A phenylalanine on a helix near the target's C-terminal end was the landmark of this binding site, offering a broad, greasy ring among tyrosines and charged side chains. The target was a LytTR family DNA-binding domain-containing protein from Bacilli, possibly a single domain of it, and the binder was a 63-residue helical minibinder. Every structure and outcome described here was computed, and none was measured.

Target sequence: MQDEIINNLKYCYDSIIKQKKYAKSLFKFSVNSTTYFIDINDILFIESSHIPHLLTLATVDSKYNFYGKISDIDKDYENLYKISRSCLVNPQNIKKIEFNKREIYLKENFVKKFSLSKSKFLKAYQP

Starting binder sequence: HTPREREIIRRLRHTALRYLQRQDDIFTSEELRAAMRRLQEEKPEFRTPLGREVLQDIFDIWQ

Predicted structure:
């Protein structure tokens, strides 16, 4: 059931954060000469754009564009979940998963597509 | 399984899923099996009876 999958995914990411003394709580990026520190709890998604290496970060109340790679952020931030080659989400902000359409619904009515390979891994979070 | 074994299984399952989902380009059962063998080489807890059970459960759901 999707509710069980979502709860187990959230438990997984919550328990890992609690077990790491130095787990990052802020997401750091720069735009021009300004450095931003964003509370990861506020992050909904980070995704690639049509411009190479230009990413969009959405929070509950703001959007930012900055240069980076999804793969680097996935490596550096264990509390974000890669749902496709082009998109990371914060699992704590998932509201619903529609497997038929491969859609994850986030807070603030955002909907993001996940890859077919992630569909199988998401289903494996069921008990 | 006992309550202690269920907690161990839960932790092993989550460790395995995080490891496997971070491997690029798992599209086939053969690629998944190769990633699971690498996980077993890196983490001896996945070579135990409970660890092998966890990986088999993931493989069965994944297929």
């Amino acid at each position: 059931m999707q509710d069980e999958i979502i709860n187990n995914l959230k438990y997984c990411y919550d328990s890992i954060i609690k077990q790491k003394k130095y787990a990052k709580s802020l997401f750091k990026f720069s735009v021009n000469s300004t450095t931003y520190f964003i509370d990861i709890n506020d992050i909904l998604f980070i995704e690639s754009s049509h411009i190479p290496h230009l990413l969009t970060l959405a929070t509950v109340d703001s959007k930012y564009n900055f240069y980076g790679k999804i793969s680097d952020i996935d490596k550096d931030y264990e509390n974000l979940y890669k749902i496709s080659r082009s998109c990371l989400v914060n699992p704590q902000n998932i509201k619903k998963i529609e497997f038929n359409k491969r859609e994850i619904y986030l807070k603030e009515n955002f909907v993001k597509k996940f890859s077919l390979s992630k569909s199988k891994f998401l289903k494996a979070y069921q008990p | 399984h006992t309550p202690r074994e269920r907690e161990i299984i839960r932790r092993l399952r989550h460790t395995a899923l995080r490891y496997l989902q971070r491997q690029d380009d798992i599209f086939t059962s053969e690629e998944l099996r190769a990633a699971m063998r690498r996980l077993q080489e890196e983490k001896p807890e996945f070579r135990t009876p409970l660890g092998r059970e966890v990986l088999q459960d993931i493989f069965d759901i994944w297929q």

That phenylalanine, target F121, was surrounded by binder L20, Q21, I26, L32 and W62. The binder's first helix also reached target Y11, C12, Y13 and E78. All substitutions below were made in the binder, and the starting design served as the first running best.

## Design 1: L32F

Binder L32, in the second helix, rested against target F121. Replacing it with phenylalanine produced a large predicted loss, and the complex could not be modelled reliably. Aromatic rings often pair well, but a rigid ring may have been too bulky for this crowded spot.

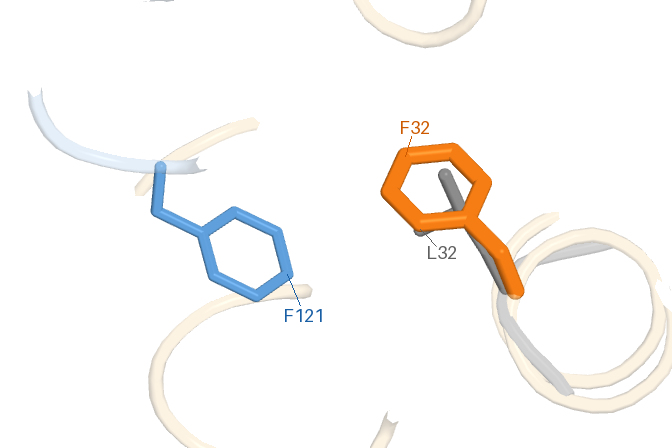
L32F overlaid on the earlier pose beside target F121, with the old side chain gray, the new one orange and target residues blue. Throughout, dashed lines are the polar contacts of just the one model drawn; the text counts only contacts that most of the models share.

## Design 2: L32Y

L32Y put tyrosine in the same place next to target F121. Predicted affinity was lower, though the drop was smaller than with phenylalanine. Again no dependable pose emerged. Both results suggested that leucine fitted better than a ring, but left tyrosine's milder penalty unexplained.

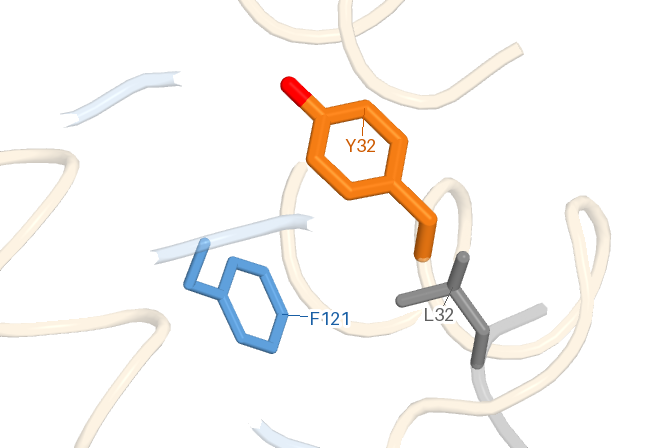
L32Y beside target F121.

## Design 3: R18P/D24S/I61D

Binder R18, in the first helix, lay against target C12, Y13, I16 and E78, hydrogen bonding to Y13 and the E78 backbone and forming a salt bridge with E78. Binder loop residue D24 paired with target K82, and I61, in the third helix, touched target A124.

The modelled interaction got much weaker, with no trustworthy pose. Proline disrupts helices, serine cannot form a salt bridge, and aspartate brings charge to a nonpolar contact, so any of these could have been responsible.

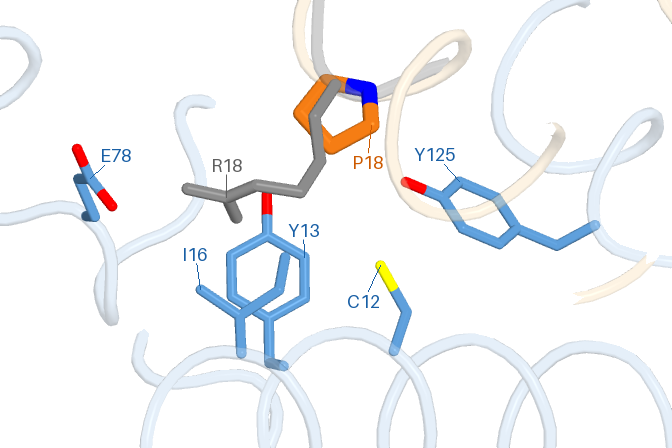
R18P overlaid on the earlier pose near target C12, Y13, I16 and E78.

## Design 4: H14N

Binder H14, in the first helix, leaned on target Y11 and C12. Asparagine there was predicted to diminish binding. It kept the C12 contact but lost Y11, probably because a small amide covers less surface than a ring. A new salt bridge between binder R22 and target D74 evidently did not compensate.

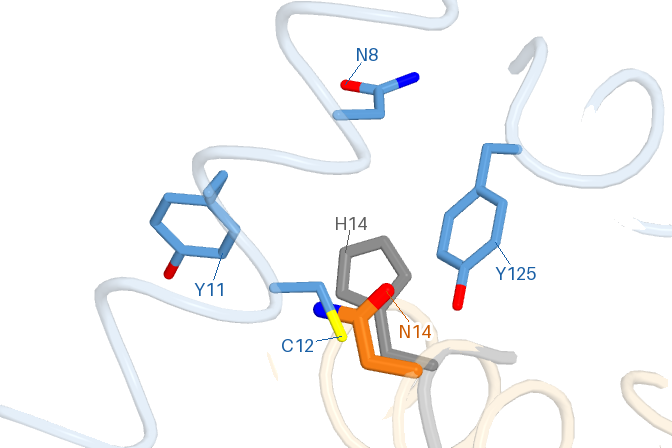
H14N near target N8, Y11, C12 and Y125.

## Design 5: E7D

Binder E7, early in the first helix, only grazed target Y11. With aspartate in its place, predicted affinity was essentially unchanged. D7 made no lasting target contact, so shortening this peripheral acid apparently cost little. The starting design remained the running best.

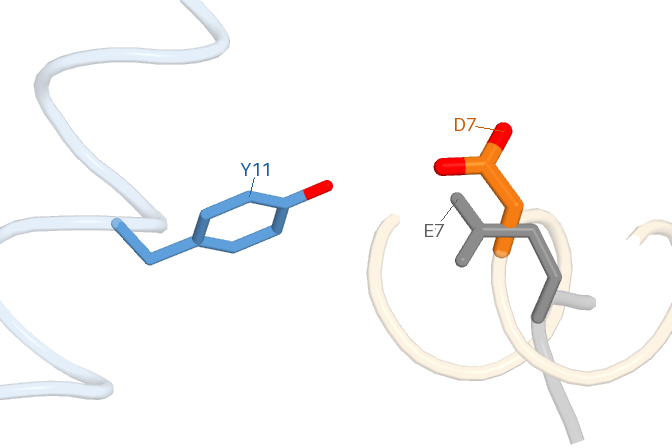
E7D near target Y11.

## Design 6: R13I

Binder R13, in the first helix, hydrogen bonded to the backbone of target Q126. Isoleucine brought a large predicted loss and left the binder's placement uncertain. Its short hydrocarbon side chain cannot donate a hydrogen bond, which suggested that the target's tail suited a long polar partner.

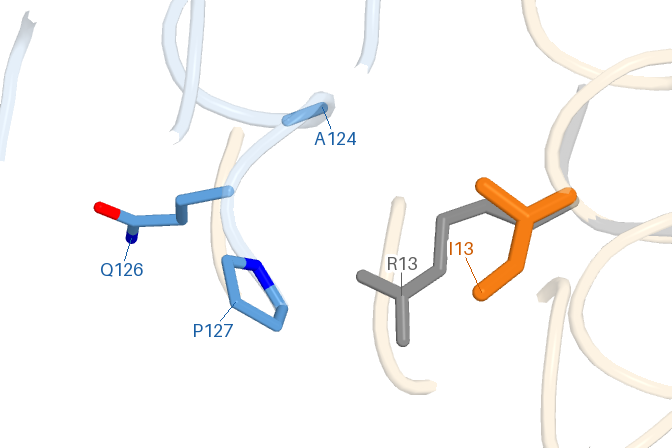
R13I overlaid on the earlier pose near target A124, Q126 and P127.

## Design 7: H14I/Q21L/W62F

Binder H14 touched target Y11 and C12. Q21, late in the first helix, lay against target Y81 and F121, and its backbone hydrogen bonded to target K118. Binder W62, in the third helix, covered target K120 and F121.

Together, the substitutions were predicted to diminish binding sharply, and no reliable pose was found. Shrinking the tryptophan or removing the polar histidine might have hurt, but the individual effects could not be separated.

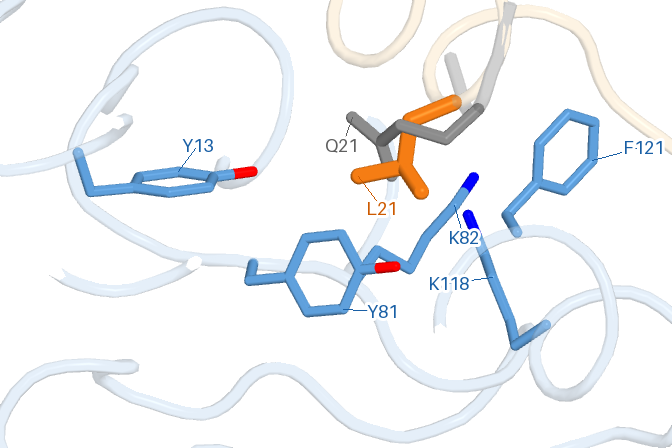
Q21L overlaid on the earlier pose near target Y81, K118 and F121.

## Design 8: R10Y/R13L/H14R

Along the binder's first helix, R10 touched target Y11, R13 bonded to the target Q126 backbone, and H14 met target Y11 and C12. Predicted affinity was far lower after the three substitutions, with no clear binding arrangement. Leucine at 13 echoed the hydrophobic swap in design 6, although its neighbours may also have contributed.

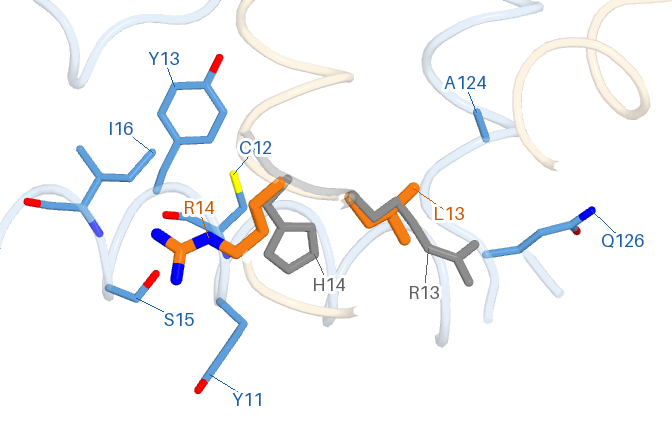
H14R and R13L overlaid on the earlier pose near target Y11, C12, A124 and Q126.

## Design 9: E7R

E7R reversed the charge of the binder residue that brushed target Y11. The result was a predicted loss. R7 found no steady partner, binder R13 lost its bond to the target Q126 backbone, and binder R22 gained a salt bridge with target D74. Since aspartate had been tolerated, the added positive charge may have unsettled an already arginine-rich helix.

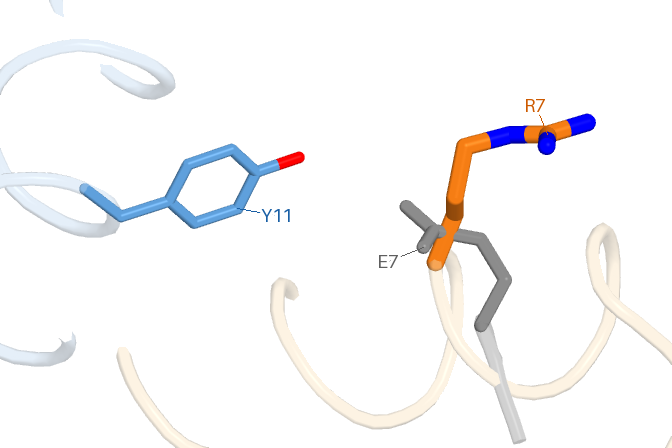
E7R near target Y11.

## Design 10: R18H

R18H replaced the binder arginine that spanned target C12, Y13, I16 and E78, bonding to Y13 and E78. The modelled interaction got stronger, and this design became the running best.

H18 still touched target Y13, I16 and E78 and kept the bond to the E78 backbone, but gave up C12, the Y13 hydrogen bond and the salt bridge. Binder R22 now rested on target E78 and paired with D74, while binder R13 bonded to the backbone of target A124 instead of Q126. A compact ring may have let the helix settle better. The R22 salt bridge alone was an unlikely explanation, having also appeared in designs 4 and 9.

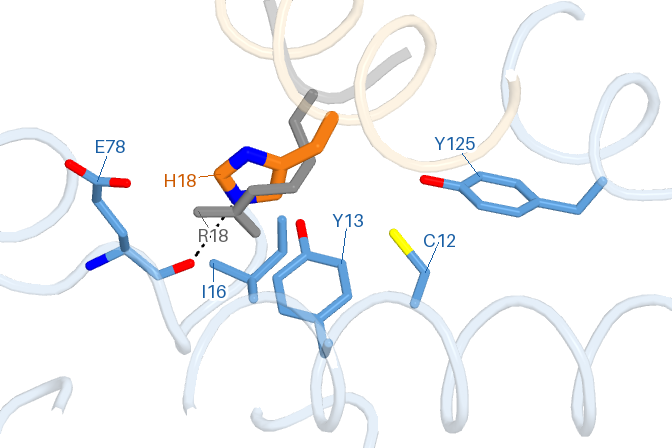
R18H near target C12, Y13, I16 and E78.

## Design 11: R13A/H14W/L20N

In the new running best, binder R13 bonded to the target A124 backbone, H14 touched target Y11, C12 and Y125, and L20, in the first helix, sat against target F121. This trio gave a large predicted loss and no credible pose. A missing hydrogen bond, an oversized ring and a polar amide beside F121 were all plausible causes.

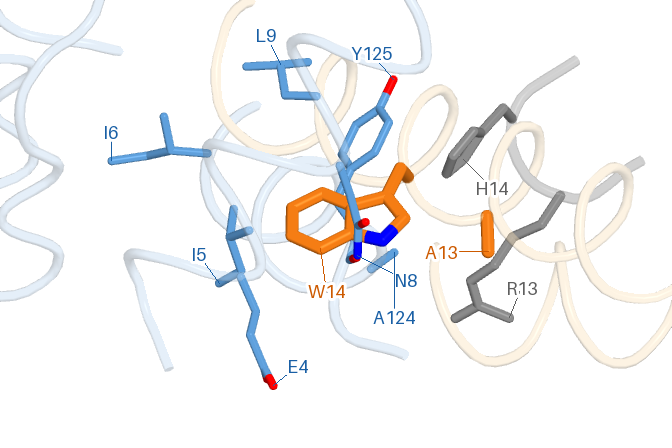
H14W and R13A overlaid on the earlier pose near target N8, L9, A124 and Y125.

## Design 12: H18K

Binder H18 lay against target Y13, I16 and E78 and bonded to the E78 backbone. With lysine there, predicted affinity was much lower.

The binder shifted, and K18 only skimmed target Y13, D74, E78, L80 and Y125. Binder H14 lost target Y125, and binder R22 lost both its contact with target E78 and a bond to the D74 backbone. In this sequence, the flexible lysine apparently gave up histidine's packing without finding a firm replacement.

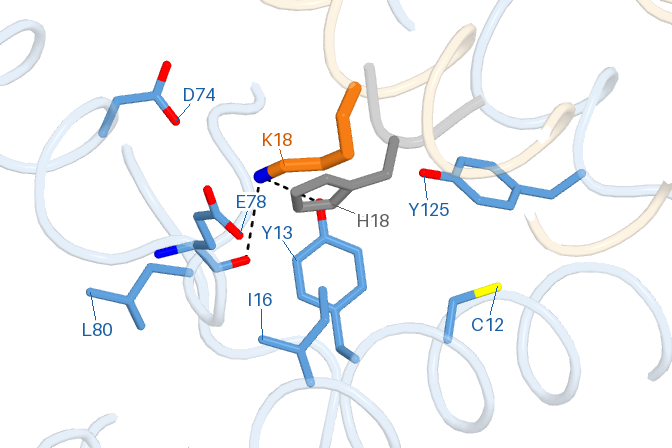
H18K near target Y13, D74, E78, L80 and Y125.

## Design 13: R10K/R13L/L20Y

Binder R10 touched target Y11, R13 bonded to the target A124 backbone, and L20 met target F121. Substituting all three made the modelled interaction far weaker, and the pose was unresolved. Position 13 again lacked a side-chain donor, and tyrosine may have crowded F121, but neither effect was isolated.

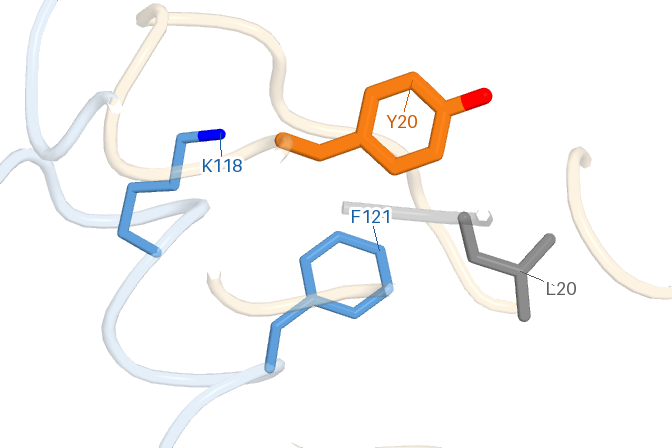
L20Y overlaid on the earlier pose near target K118 and F121.

## Design 14: R13Q/L20V/D25L

These substitutions replaced binder R13 at the target A124 backbone, L20 at target F121, and loop residue D25, which lightly touched target R85. A large predicted loss followed, without a dependable pose. Glutamine can donate hydrogen bonds but lacks arginine's reach and charge, while valine is shorter than leucine and less suited to helices. Either could have mattered, as could the loop change.

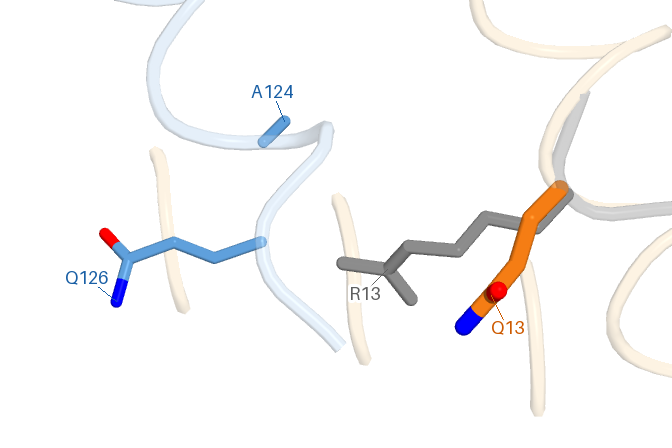
R13Q overlaid on the earlier pose near target A124 and Q126.

## Design 15: H18K/Q21L/M36F

Binder H18 contacted target Y13, I16 and E78. In this background, binder Q21 hydrogen bonded to target Y13 and Y125, lay against Y81 and F121, and bonded through its backbone to K118. Binder M36, in the second helix, had no regular target contact. The combination was predicted to boost binding greatly and became the running best.

The binder moved into a new pose. K18 hydrogen bonded to the backbones of target D74, Y77 and L80, formed a salt bridge with D74, and lay against E78 and Y81. L21 nestled against target Y81, K118 and F121, keeping its backbone bond, while F36 still had no steady target partner. Binder R10 left target Y11, H14 traded target Y11 and C12 for a bond to the E78 backbone, and R13 engaged target Q126.

H18K alone had brought a large predicted loss, so its effect depended on Q21L, M36F or both. Perhaps releasing glutamine's hydrogen bonds let the helix slide until lysine reached a cluster of backbone carbonyls, which suit an ammonium group well. F36 might also have altered the binder's internal packing.

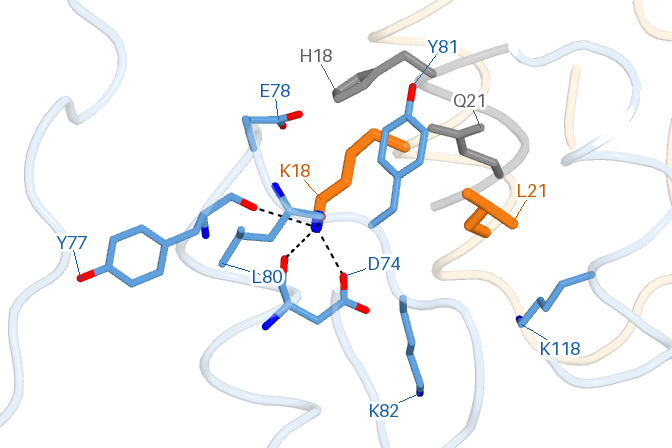
H18K and Q21L near target D74, Y77, E78, L80, Y81 and K118.

## Design 16: L12F/R13S/H14L

In the new pose, binder L12, in the first helix, touched target I16. Binder R13 bonded to target Q126 and the A124 backbone, and H14 bonded to target Y81 and the E78 backbone. Predicted affinity was far lower with these substitutions, and the complex could not be placed with confidence. Serine was probably too short and leucine had no polar group to preserve those bonds, though the added ring could also have clashed.

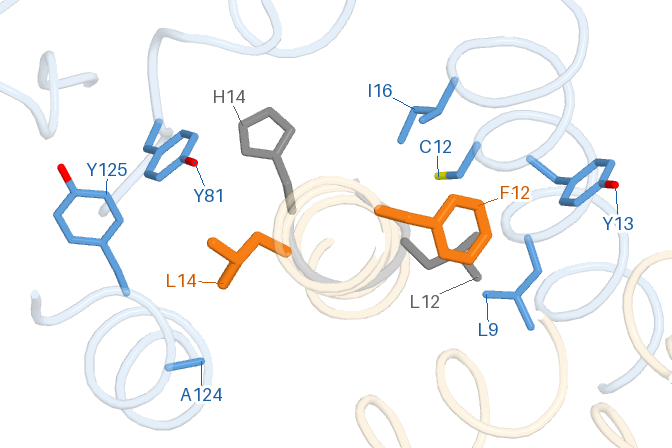
H14L and L12F near target Y13, I16, Y81 and Y125.

## Design 17: R11F/I58F/I61F

Binder R11, in the first helix, lay along target I16 and I17 and bonded to the I17 backbone. In the binder's third helix, I58 grazed target F121 and A124, and I61 touched target K123 and A124. The three phenylalanines were predicted to diminish binding substantially.

F11 met target I16 and K20 but lost the hydrogen bond, F58 rested on target A124, and F61 kept isoleucine's partners. Binder R22 gained a salt bridge with target E78 but left K75, and binder F27 reached target S117. Binder R13 and L17 both lost target A124, suggesting that the added bulk pushed the first helix away from it.

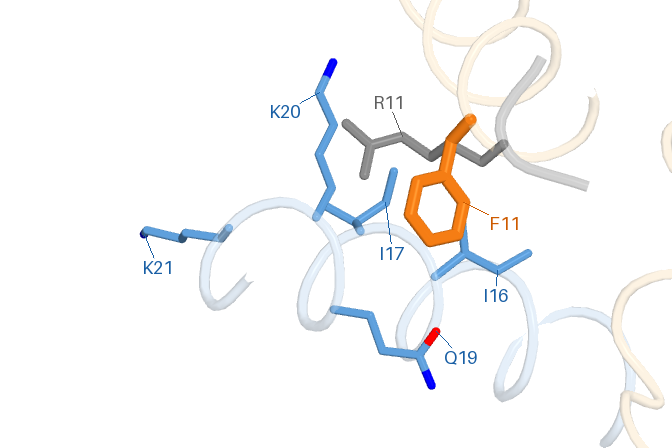
R11F near target I16, I17 and K20.

## What the predictions favored

The best design overall was design 15, which differed from the start by R18K/Q21L/M36F and had far higher predicted affinity and a confidently modelled interface.

Its sequence: HTPREREIIRRLRHTALKYLLRQDDIFTSEELRAAFRRLQEEKPEFRTPLGREVLQDIFDIWQ

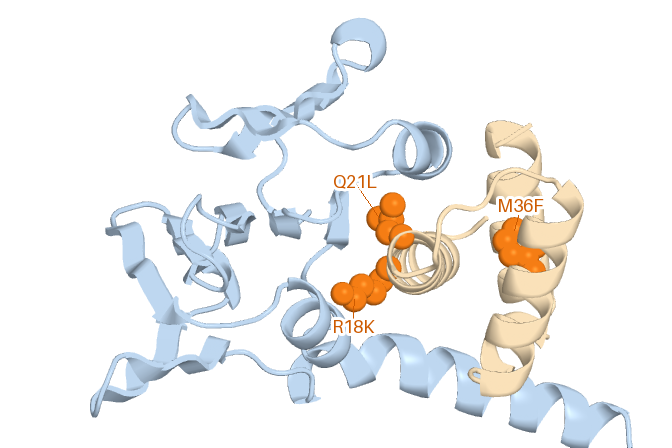
The whole final complex, with the target pale blue, the binder pale orange and side chains that differ from the start shown as orange spheres.

The predictions favored a close-fitting hydrophobic cluster around target F121, formed by binder L17, L20, L21, I26, L32 and W62. At another patch, binder I8, R11, L12, T48 and L50 covered target Y13, I16 and I17. Several of these positions were never varied, so their support came from contacts alone.

Around the cluster, the models favored polar side chains that could reach the target's backbone: binder R13 at target A124 and Q126, H14 at target E78 and Y81, and K18 in the stretch from target D74 to L80, with binder R22 also pairing with D74. Lysine at 18 was favored only alongside L21 and F36; without them, histidine did better.

The predictions argued against aromatic rings at binder position 32, asparagine at 14 and arginine at 7 in the starting pose, and against adding phenylalanines at 11, 58 and 61 together in the later one. Every design that replaced binder R13 showed a large predicted loss, although only R13I tested that position alone.